Q: What surface does this nanobody cover on its target, the ferrous iron transporter FeoA-like domain-containing protein from Chloroflexota?

A: Mostly loops, including a long stretch near the N-terminus, with adjoining bits of strand and helix. All structures and binding outcomes here come from prediction rather than measurement.

Q: Here are the sequences, numbered sequentially rather than by an antibody scheme.

Target: MKQESTSPSNTLPLSLTPQGETVLIEQIRGGKKMRQRLMDLGLNQGARIRIIKNEMPGPLIIAVKKDGRLALGRGMSQKIMVTLVREDNPSGEK

Starting nanobody: QVQLVESGGGLVQAGGSLRLSCAASGRTSSIKVMGWFRQAQGKEREFVATIFLENGSIYYTNSVKGRFTISRDDATNTVYLQMNSLKPEDTAIYYCAAVLLVIDPSTGRRQLYLYWGQGTQVTVSS

In silico complex, binder last:
């Protein structure tokens, strides 16, 4: 039987994002405290981030905004849902 | 298009082992990441293990590290999850996932797609 649930999603966990890609945060699935910590670091819904290093061993290294770099634990990064950056961001958060 | 077929689930006693397989077919050359997630009843789907195909990097969630091993067979486009020392808390539906990077021929844009398999049940009895 063919897999009818194989329709793809454009949204994926940050932890699964290939190195070198630039993505937008669509949703954070963590608890209130985790969401607030991430927001304080600039990792809110609509934030643009680039995957700098996604290699073993070690944390996920990302670039946030202009030139801020952060190290994220893998548990945290699996709760951040992202999609690829479009050519521009006309529907960015308002 | 990619299709993912999981197999190898079942009922096993605590302390036992199972090996899950996920065979990918279709546009497999575009796959960049493959991995396993699981969902216990009443809980959110959670990350278990991934393998990045370009550089071979492997990641595990902490609760399975040292007990589970992800591996792949490039010749058959199949990823395996060897699960040892199974515990009742490992009971869940296990889903294979694949991330594809595709260049849109009409626009030249890079696109990421996340595909899921149908899932295979793993039940660990005490």
């Amino acid at each position: 039987m063919k897999q009818e649930s194989t329709s793809p999603s454009n949204t994926l966990p940050l932890s699964l994002t290939p190195q070198g890609e630039t993505v937008l945060i669509e949703q954070i699935r963590g608890g209130k405290k985790m969401r607030q910590r991430l927001m304080d670091l600039g990792l809110n819904q609509g934030a643009r981030i680039r995957i700098i290093k996604n290699e073993m061993p070690g944390p996920l290294i990302i670039a946030v905004k202009k030139d801020g770099r952060l190290a994220l634990g893998r548990g945290m990064s699996q709760k951040i849902m992202v999609t690829l950056v479009r050519e521009d961001n006309p529907s960015g958060e308002k | 298009q990619v299709q993912l077929v999981e197999s190898g689930g079942g009922l096993v006693q605590a302390g036992g082992s199972l090996r899950l397989s996920c065979a990918a077919s279709g546009r497999t050359s575009s796959i960049k990441v493959m991995g396993w997630f699981r969902q216990a009843q009443g809980k959110e789907r959670e990350f278990v293990a991934t393998i990045f195909l370009e550089n071979g990097s492997i990641y595990y969630t902490n609760s399975v590290k040292g007990r589970f091993t992800i591996s792949r067979d490039d010749a058959t486009n199949t990823v395996y999850l060897q699960m040892n020392s199974l515990k009742p808390e490992d009971t869940a539906i296990y889903y294979c996932a694949a991330v594809l990077l595709v260049i849109d021929p009409s626009t030249g844009r890079r696109q990421l797609y996340l595909y899921w398999g149908q899932g295979t049940q793993v039940t660990v009895s005490s």

Would the nanobody substitutions S57V/L114G/Y115F help or hurt the interaction?

A: Hurt it badly, by prediction. In the starting design, CDR2's S57 hydrogen-bonds to the backbone of target M56, while CDR3's L114 and Y115 rest on target L12 and P8. The variant has no reliable pose, and the blame cannot be divided.

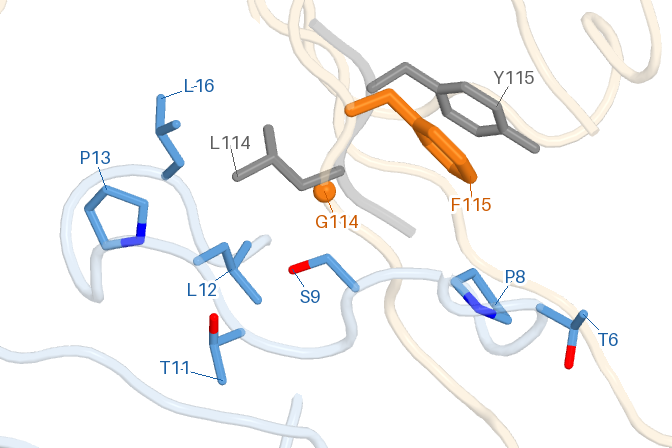
L114G and Y115F near target P8, S9 and L12, with old side chains gray, new ones orange and target residues blue. Dashes in these pictures mark polar contacts in a single prediction; some don't hold up in repeat predictions, and the text doesn't count them.

Q: Would L114K alone tighten or loosen the grip?

A: Loosen it, in the model. L114 pairs its backbone with target S9 and lays its side chain against L12. Lysine yields no dependable pose, perhaps because its charge suits that greasy neighbor poorly.

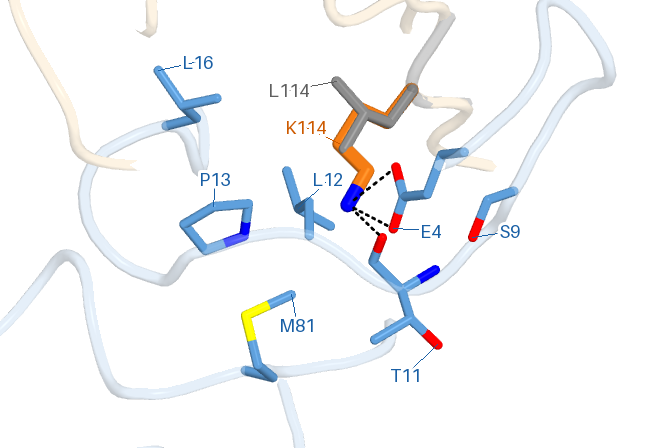
L114K near target S9, L12 and L16.

Q: How does F52L/I58M/R110L look for binding?

A: Very poor; predicted binding deteriorates sharply. In CDR2, F52 covers target L16 and N54, and I58 only grazes M56. CDR3's R110 forms a salt bridge with target E21. An aromatic ring and a charge disappear together, and no convincing pose remains.

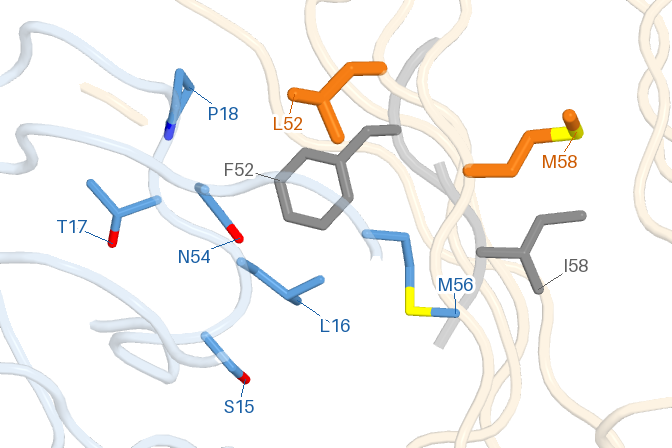
F52L and I58M near target L16, N54 and M56.

Q: Does Y115F by itself weaken the interaction?

A: Yes, it is predicted to, and the pose becomes uncertain. Y115 lies against target P8. Phenylalanine keeps the ring, so that contact does not explain why losing the hydroxyl matters.

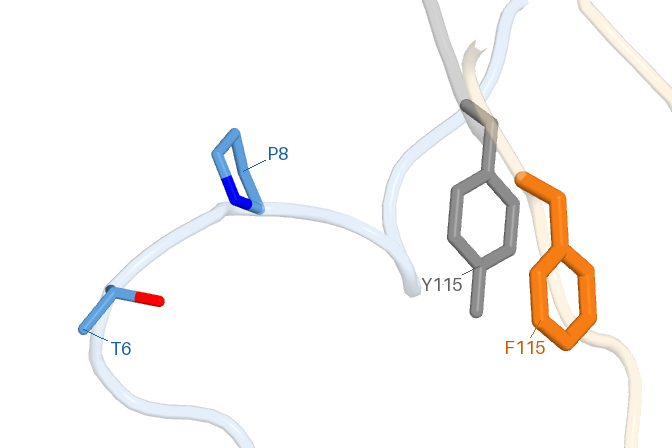
Y115F near target T6 and P8.

Q: Would S57K/Q111F/Y115D help or hurt?

A: Hurt considerably, the prediction says, with no trustworthy pose. S57 sits against target E55 and M56, and CDR3's Q111 brushes L84. Aspartate removes the ring that covers target P8, a plausible cost, though this trial cannot isolate it.

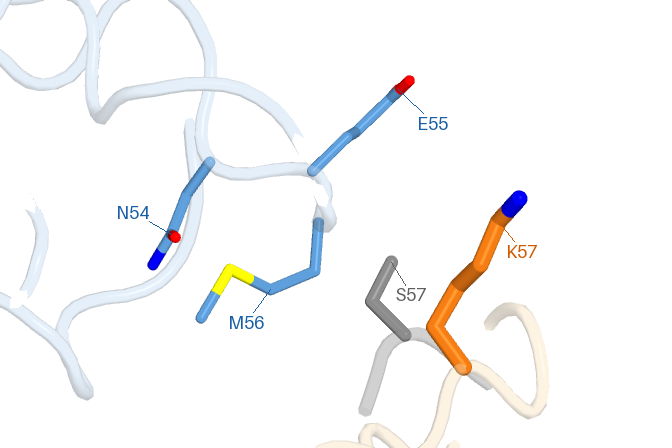
S57K near target N54, E55 and M56.

Q: Would Y59I, in CDR2, tighten or loosen the grip?

A: Tighten it, according to the model. Tyrosine hydrogen-bonds to target R74 and the backbone of N54, E55 and M56. Isoleucine gives up those bonds and packs against N54, M56 and R74. Meanwhile, nanobody V33 and F52 take over target P18 from K32 and L112. A compact hydrophobic side chain may let the surfaces settle together better. This becomes the current lead.

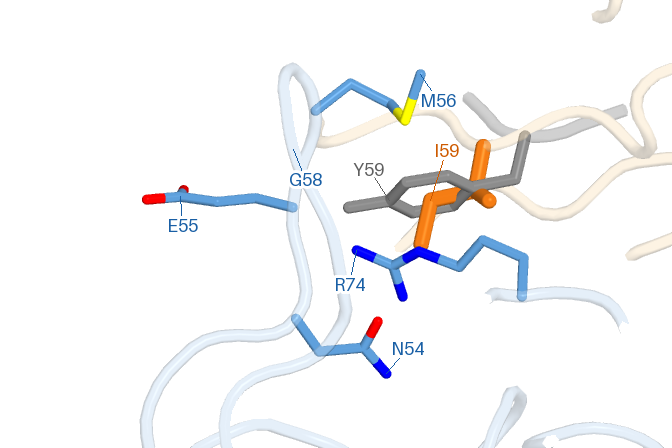
Y59I near target N54, M56 and R74.

Q: How does I59D/R109N/R110H look on that background?

A: Poor; computed binding falls and the pose shifts. Of isoleucine's partners, aspartate keeps only target M56. Histidine hydrogen-bonds to E21 in place of the salt bridge, and CDR3 position 109 stays marginal. Nanobody V33 and F52 also lose P18. Either reduced packing or the lost charge pair could contribute.

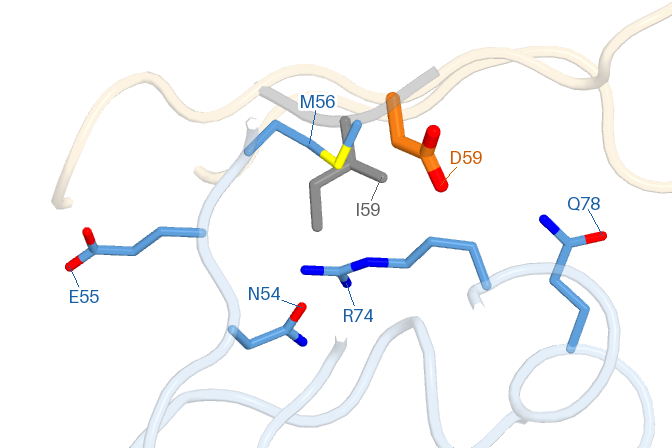
I59D near target N54, M56 and R74.

Q: Does F52Y/S57T/I58N weaken the interaction?

A: Yes, in the prediction. F52 in the current lead contacts target L16, P18 and N54, S57 touches E55, and I58 skims M56. An added hydroxyl might fit poorly at 52, but with several substitutions and no firm pose, that is conjecture.

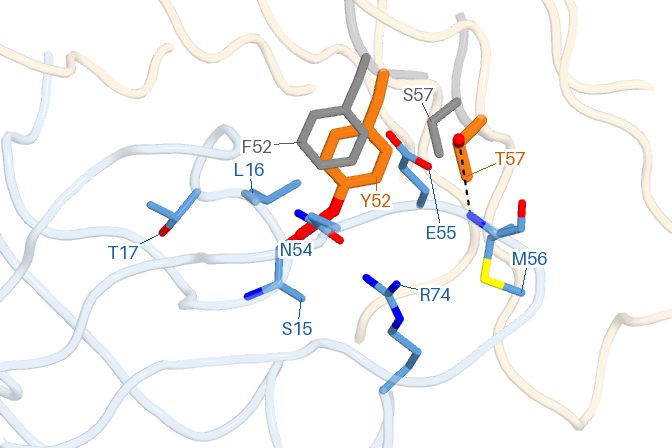
F52Y and S57T near target L16, N54 and E55.

Q: Would K32R/S57N/R109Q help or hurt?

A: Help, by prediction. Where serine merely touches target E55, asparagine hydrogen-bonds to it and to the N54 backbone. Q109 rests against target R86, whereas arginine hardly reaches D88. CDR1 position 32 loses its faint contact with P18, and framework K65 gains target M56. The neutral amides plausibly suit these polar edges, but credit belongs to the set, which becomes the current lead.

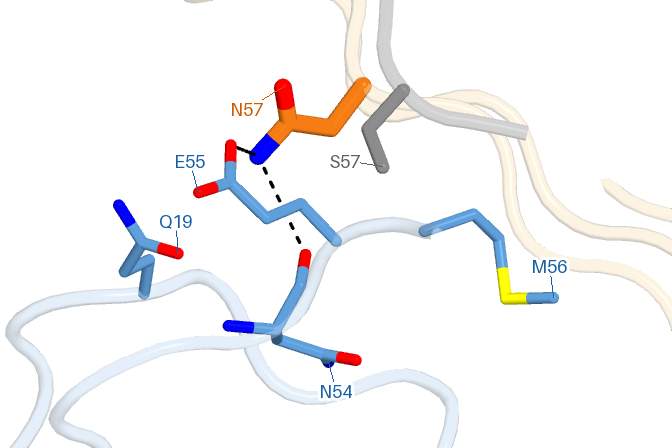
S57N near target N54, E55 and M56.

Q: Would I59Q tighten or loosen the grip?

A: It is expected to loosen it. Glutamine gains hydrogen bonds to target N54 and keeps M56, but drops isoleucine's packing on E55 and R74. Nanobody K65 also leaves M56. As the tyrosine comparison suggests, nonpolar fit seems worth more here than hydrogen bonding.

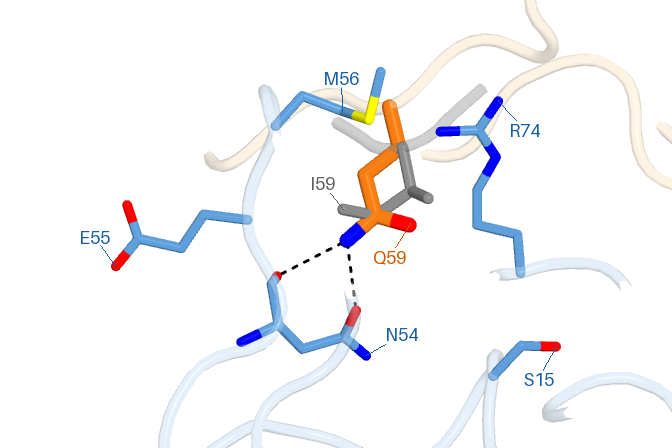
I59Q near target N54, E55, M56 and R74.

Q: How does R110M look?

A: Poor; modelled binding deteriorates. Arginine's salt bridge to target E21 vanishes, and methionine only grazes L84. With no other substitution involved, the charge pair appears valuable.

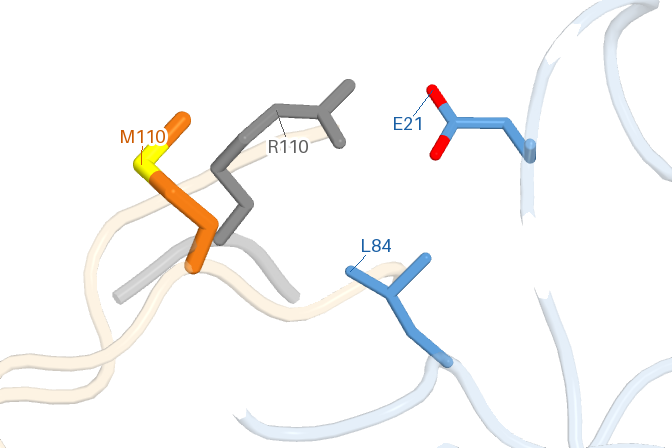
R110M near target E21 and L84.

Q: Does V33I, in CDR1, weaken the interaction?

A: Yes, greatly, in the model. Valine touches target P18, and isoleucine reaches L16 as well. However, nanobody F52 loses L16, T17 and P18, so the extra carbon probably crowds out a more useful neighbor.

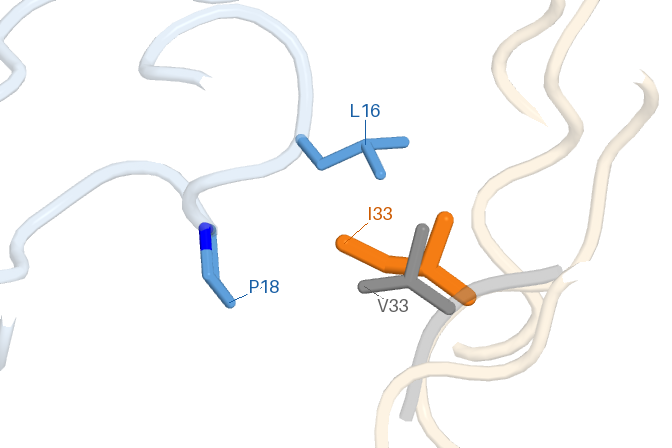
V33I near target L16 and P18.

Q: Would L114F help or hurt?

A: The prediction is that it hurts a lot. Phenylalanine retains leucine's backbone bond to target S9 and its contacts with L12 and L16, adding packing on S9 and P13. Elsewhere, F52 loses target T17 and Q109 loses R86. The bulky ring may unsettle the wider fit despite touching more.

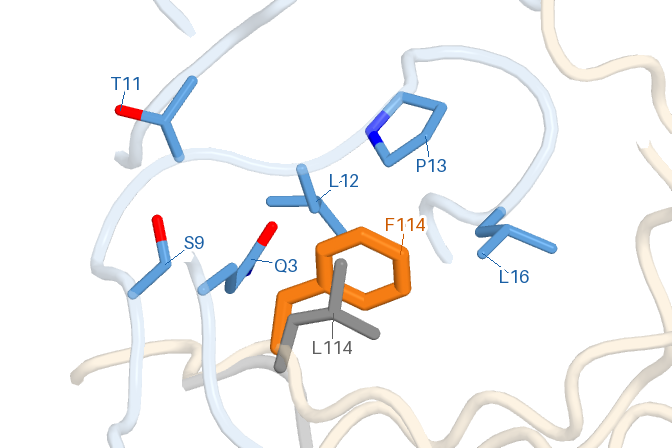
L114F near target S9, L12, P13 and L16.

Q: Would F52L on its own tighten or loosen the grip?

A: Loosen it drastically, by prediction, leaving no credible pose. F52 spans target L16, T17, P18 and N54. Leucine is also hydrophobic, so the ring's broad, flat shape is probably what counts.

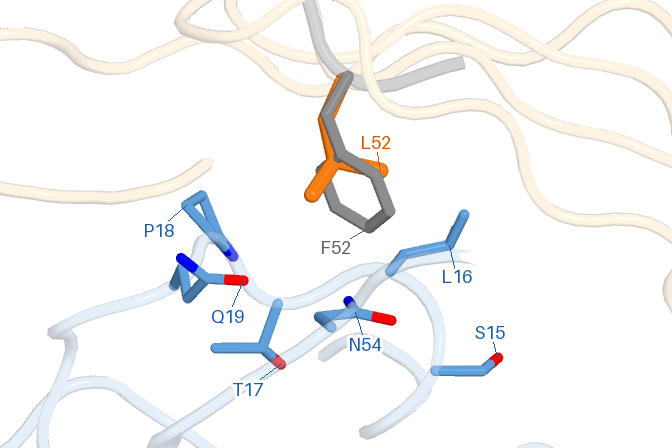
F52L near target L16, T17, P18 and N54.

Q: How does I59Y/Q109L/Q111R look?

A: Very poor; computed binding drops steeply, and the pose is unresolved. I59 fits against target E55, M56 and R74, Q109 meets R86, and Q111 brushes N10 and L84. Restoring tyrosine reverses an earlier gain, though the other substitutions may share responsibility.

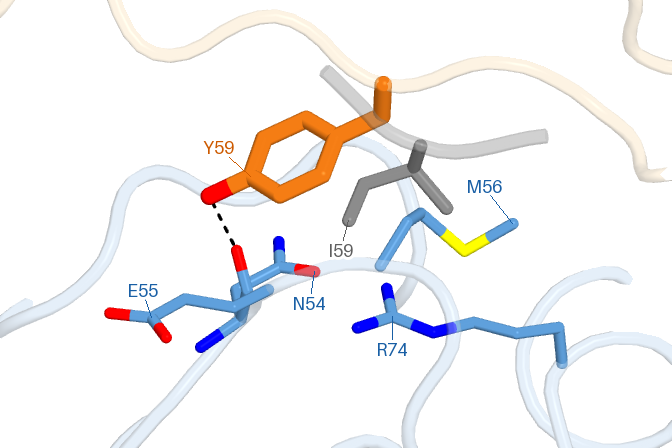
I59Y near target E55, M56 and R74.

Q: Does Y113L, in CDR3, weaken the interaction?

A: No, the predicted interaction tightens. Leucine touches target P8 and N10 just as tyrosine does, and nanobody R110 adds packing on L84. The smaller side chain may help CDR3 settle, although the local contacts offer little explanation. This is now the current lead.

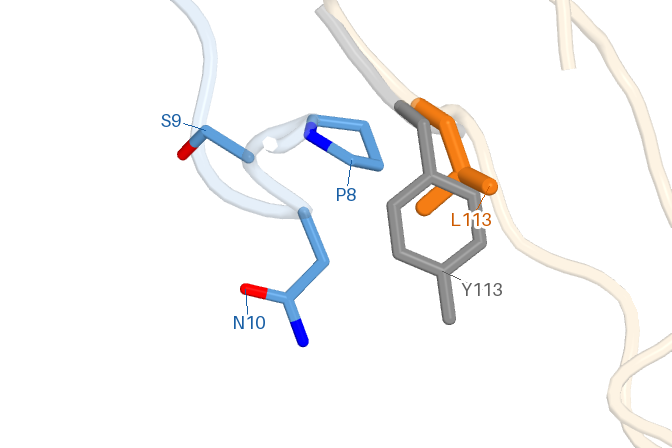
Y113L near target P8, S9 and N10.

Q: Would L53F/I58T/Q111R help or hurt?

A: Help, in the model. Isoleucine at 58 scarcely meets target M56, but threonine forms a backbone-to-backbone hydrogen bond with it. CDR2 position 53 has no stable contact either way, and 111 remains peripheral. Nanobody T50 gains a bond to the target S15 backbone and I59 adds S15 and N54, while N57 loses its N54 bond. CDR2 appears to reseat, though no single substitution can be credited. All are carried into the current lead.

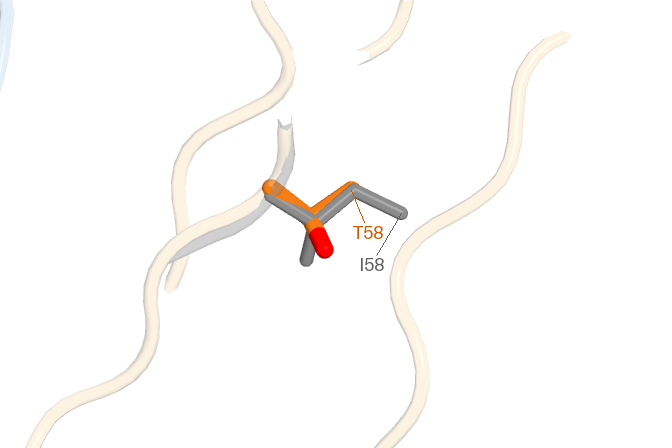
I58T, with no target residue close enough to be drawn.

Q: Would G35V/L112I/L114F tighten or loosen the grip?

A: Loosen it severely, the prediction says, with no reliable pose. CDR1's G35 lies just within reach of target L16, CDR3's L112 covers L12 and L84, and L114 covers L12 and L16. Crowding is plausible, and L114F is already unfavorable alone, so the others cannot be judged.

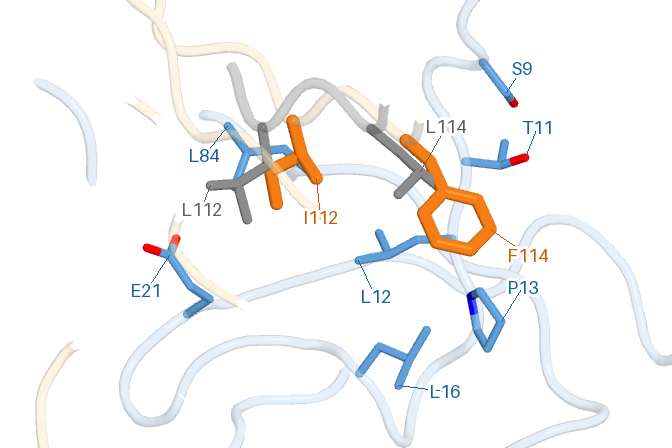
L114F and L112I near target L12, L16 and L84.

Q: How does T58I/Q109L/L114M look?

A: Very poor; predicted binding deteriorates markedly. Isoleucine loses the backbone bond to target M56. Leucine at 109 gives up the hydrogen bond that glutamine now makes to the E87 backbone. Methionine keeps L114's contacts and adds P13, but nanobody T50 and F47 lose target S15, and V33 loses L16. These losses may add up, and none is isolated.

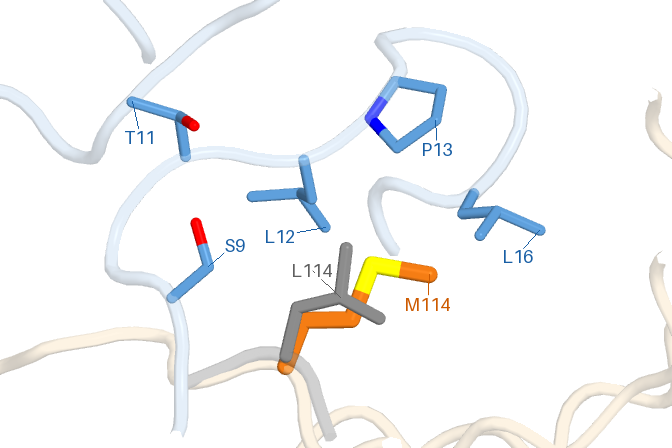
L114M near target S9, L12, P13 and L16.

Q: Which design comes out best overall?

A: The one carrying K32R/L53F/S57N/I58T/Y59I/R109Q/Q111R/Y113L. It is predicted to bind far better than the start, with a confidently modelled interface.

Its sequence: QVQLVESGGGLVQAGGSLRLSCAASGRTSSIRVMGWFRQAQGKEREFVATIFFENGNTIYTNSVKGRFTISRDDATNTVYLQMNSLKPEDTAIYYCAAVLLVIDPSTGQRRLLLYWGQGTQVTVSS

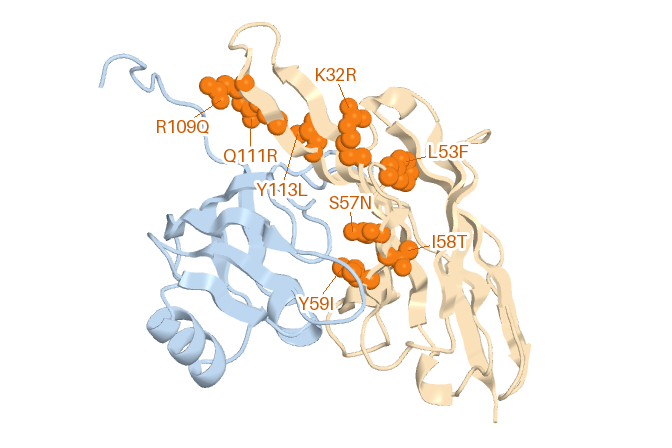
The final complex, with the target pale blue, the nanobody pale orange and side chains that differ from the start as orange spheres.

Q: What does this target want from a binder?

A: The predictions favor closely fitted hydrophobic cover over target L12, P13, L16 and P18, supplied by nanobody V33, F37, F52, V99, L112 and L114. Among the substitutions tried, nothing improves on valine at 33, phenylalanine at 52 or leucine at 114. Beside target P8, they prefer leucine at 113 and tyrosine at 115.

At the target's N54 to M56 loop, they favor compact, nonpolar I59, flanked by N57 bonding to E55 and T58 pairing with the M56 backbone. At the other edge, they favor positively charged R110 opposite target E21, with Q109 reaching E87. Support for N57, T58 and Q109 comes only from combined substitutions.

The predictions argue against extra bulk at 33 or 114, a charge at 114, glutamine or tyrosine at 59, and removing the ring at 52, the hydroxyl at 115 or the charge at 110. A side chain that gains contacts can still lower predicted binding when its neighbors lose theirs.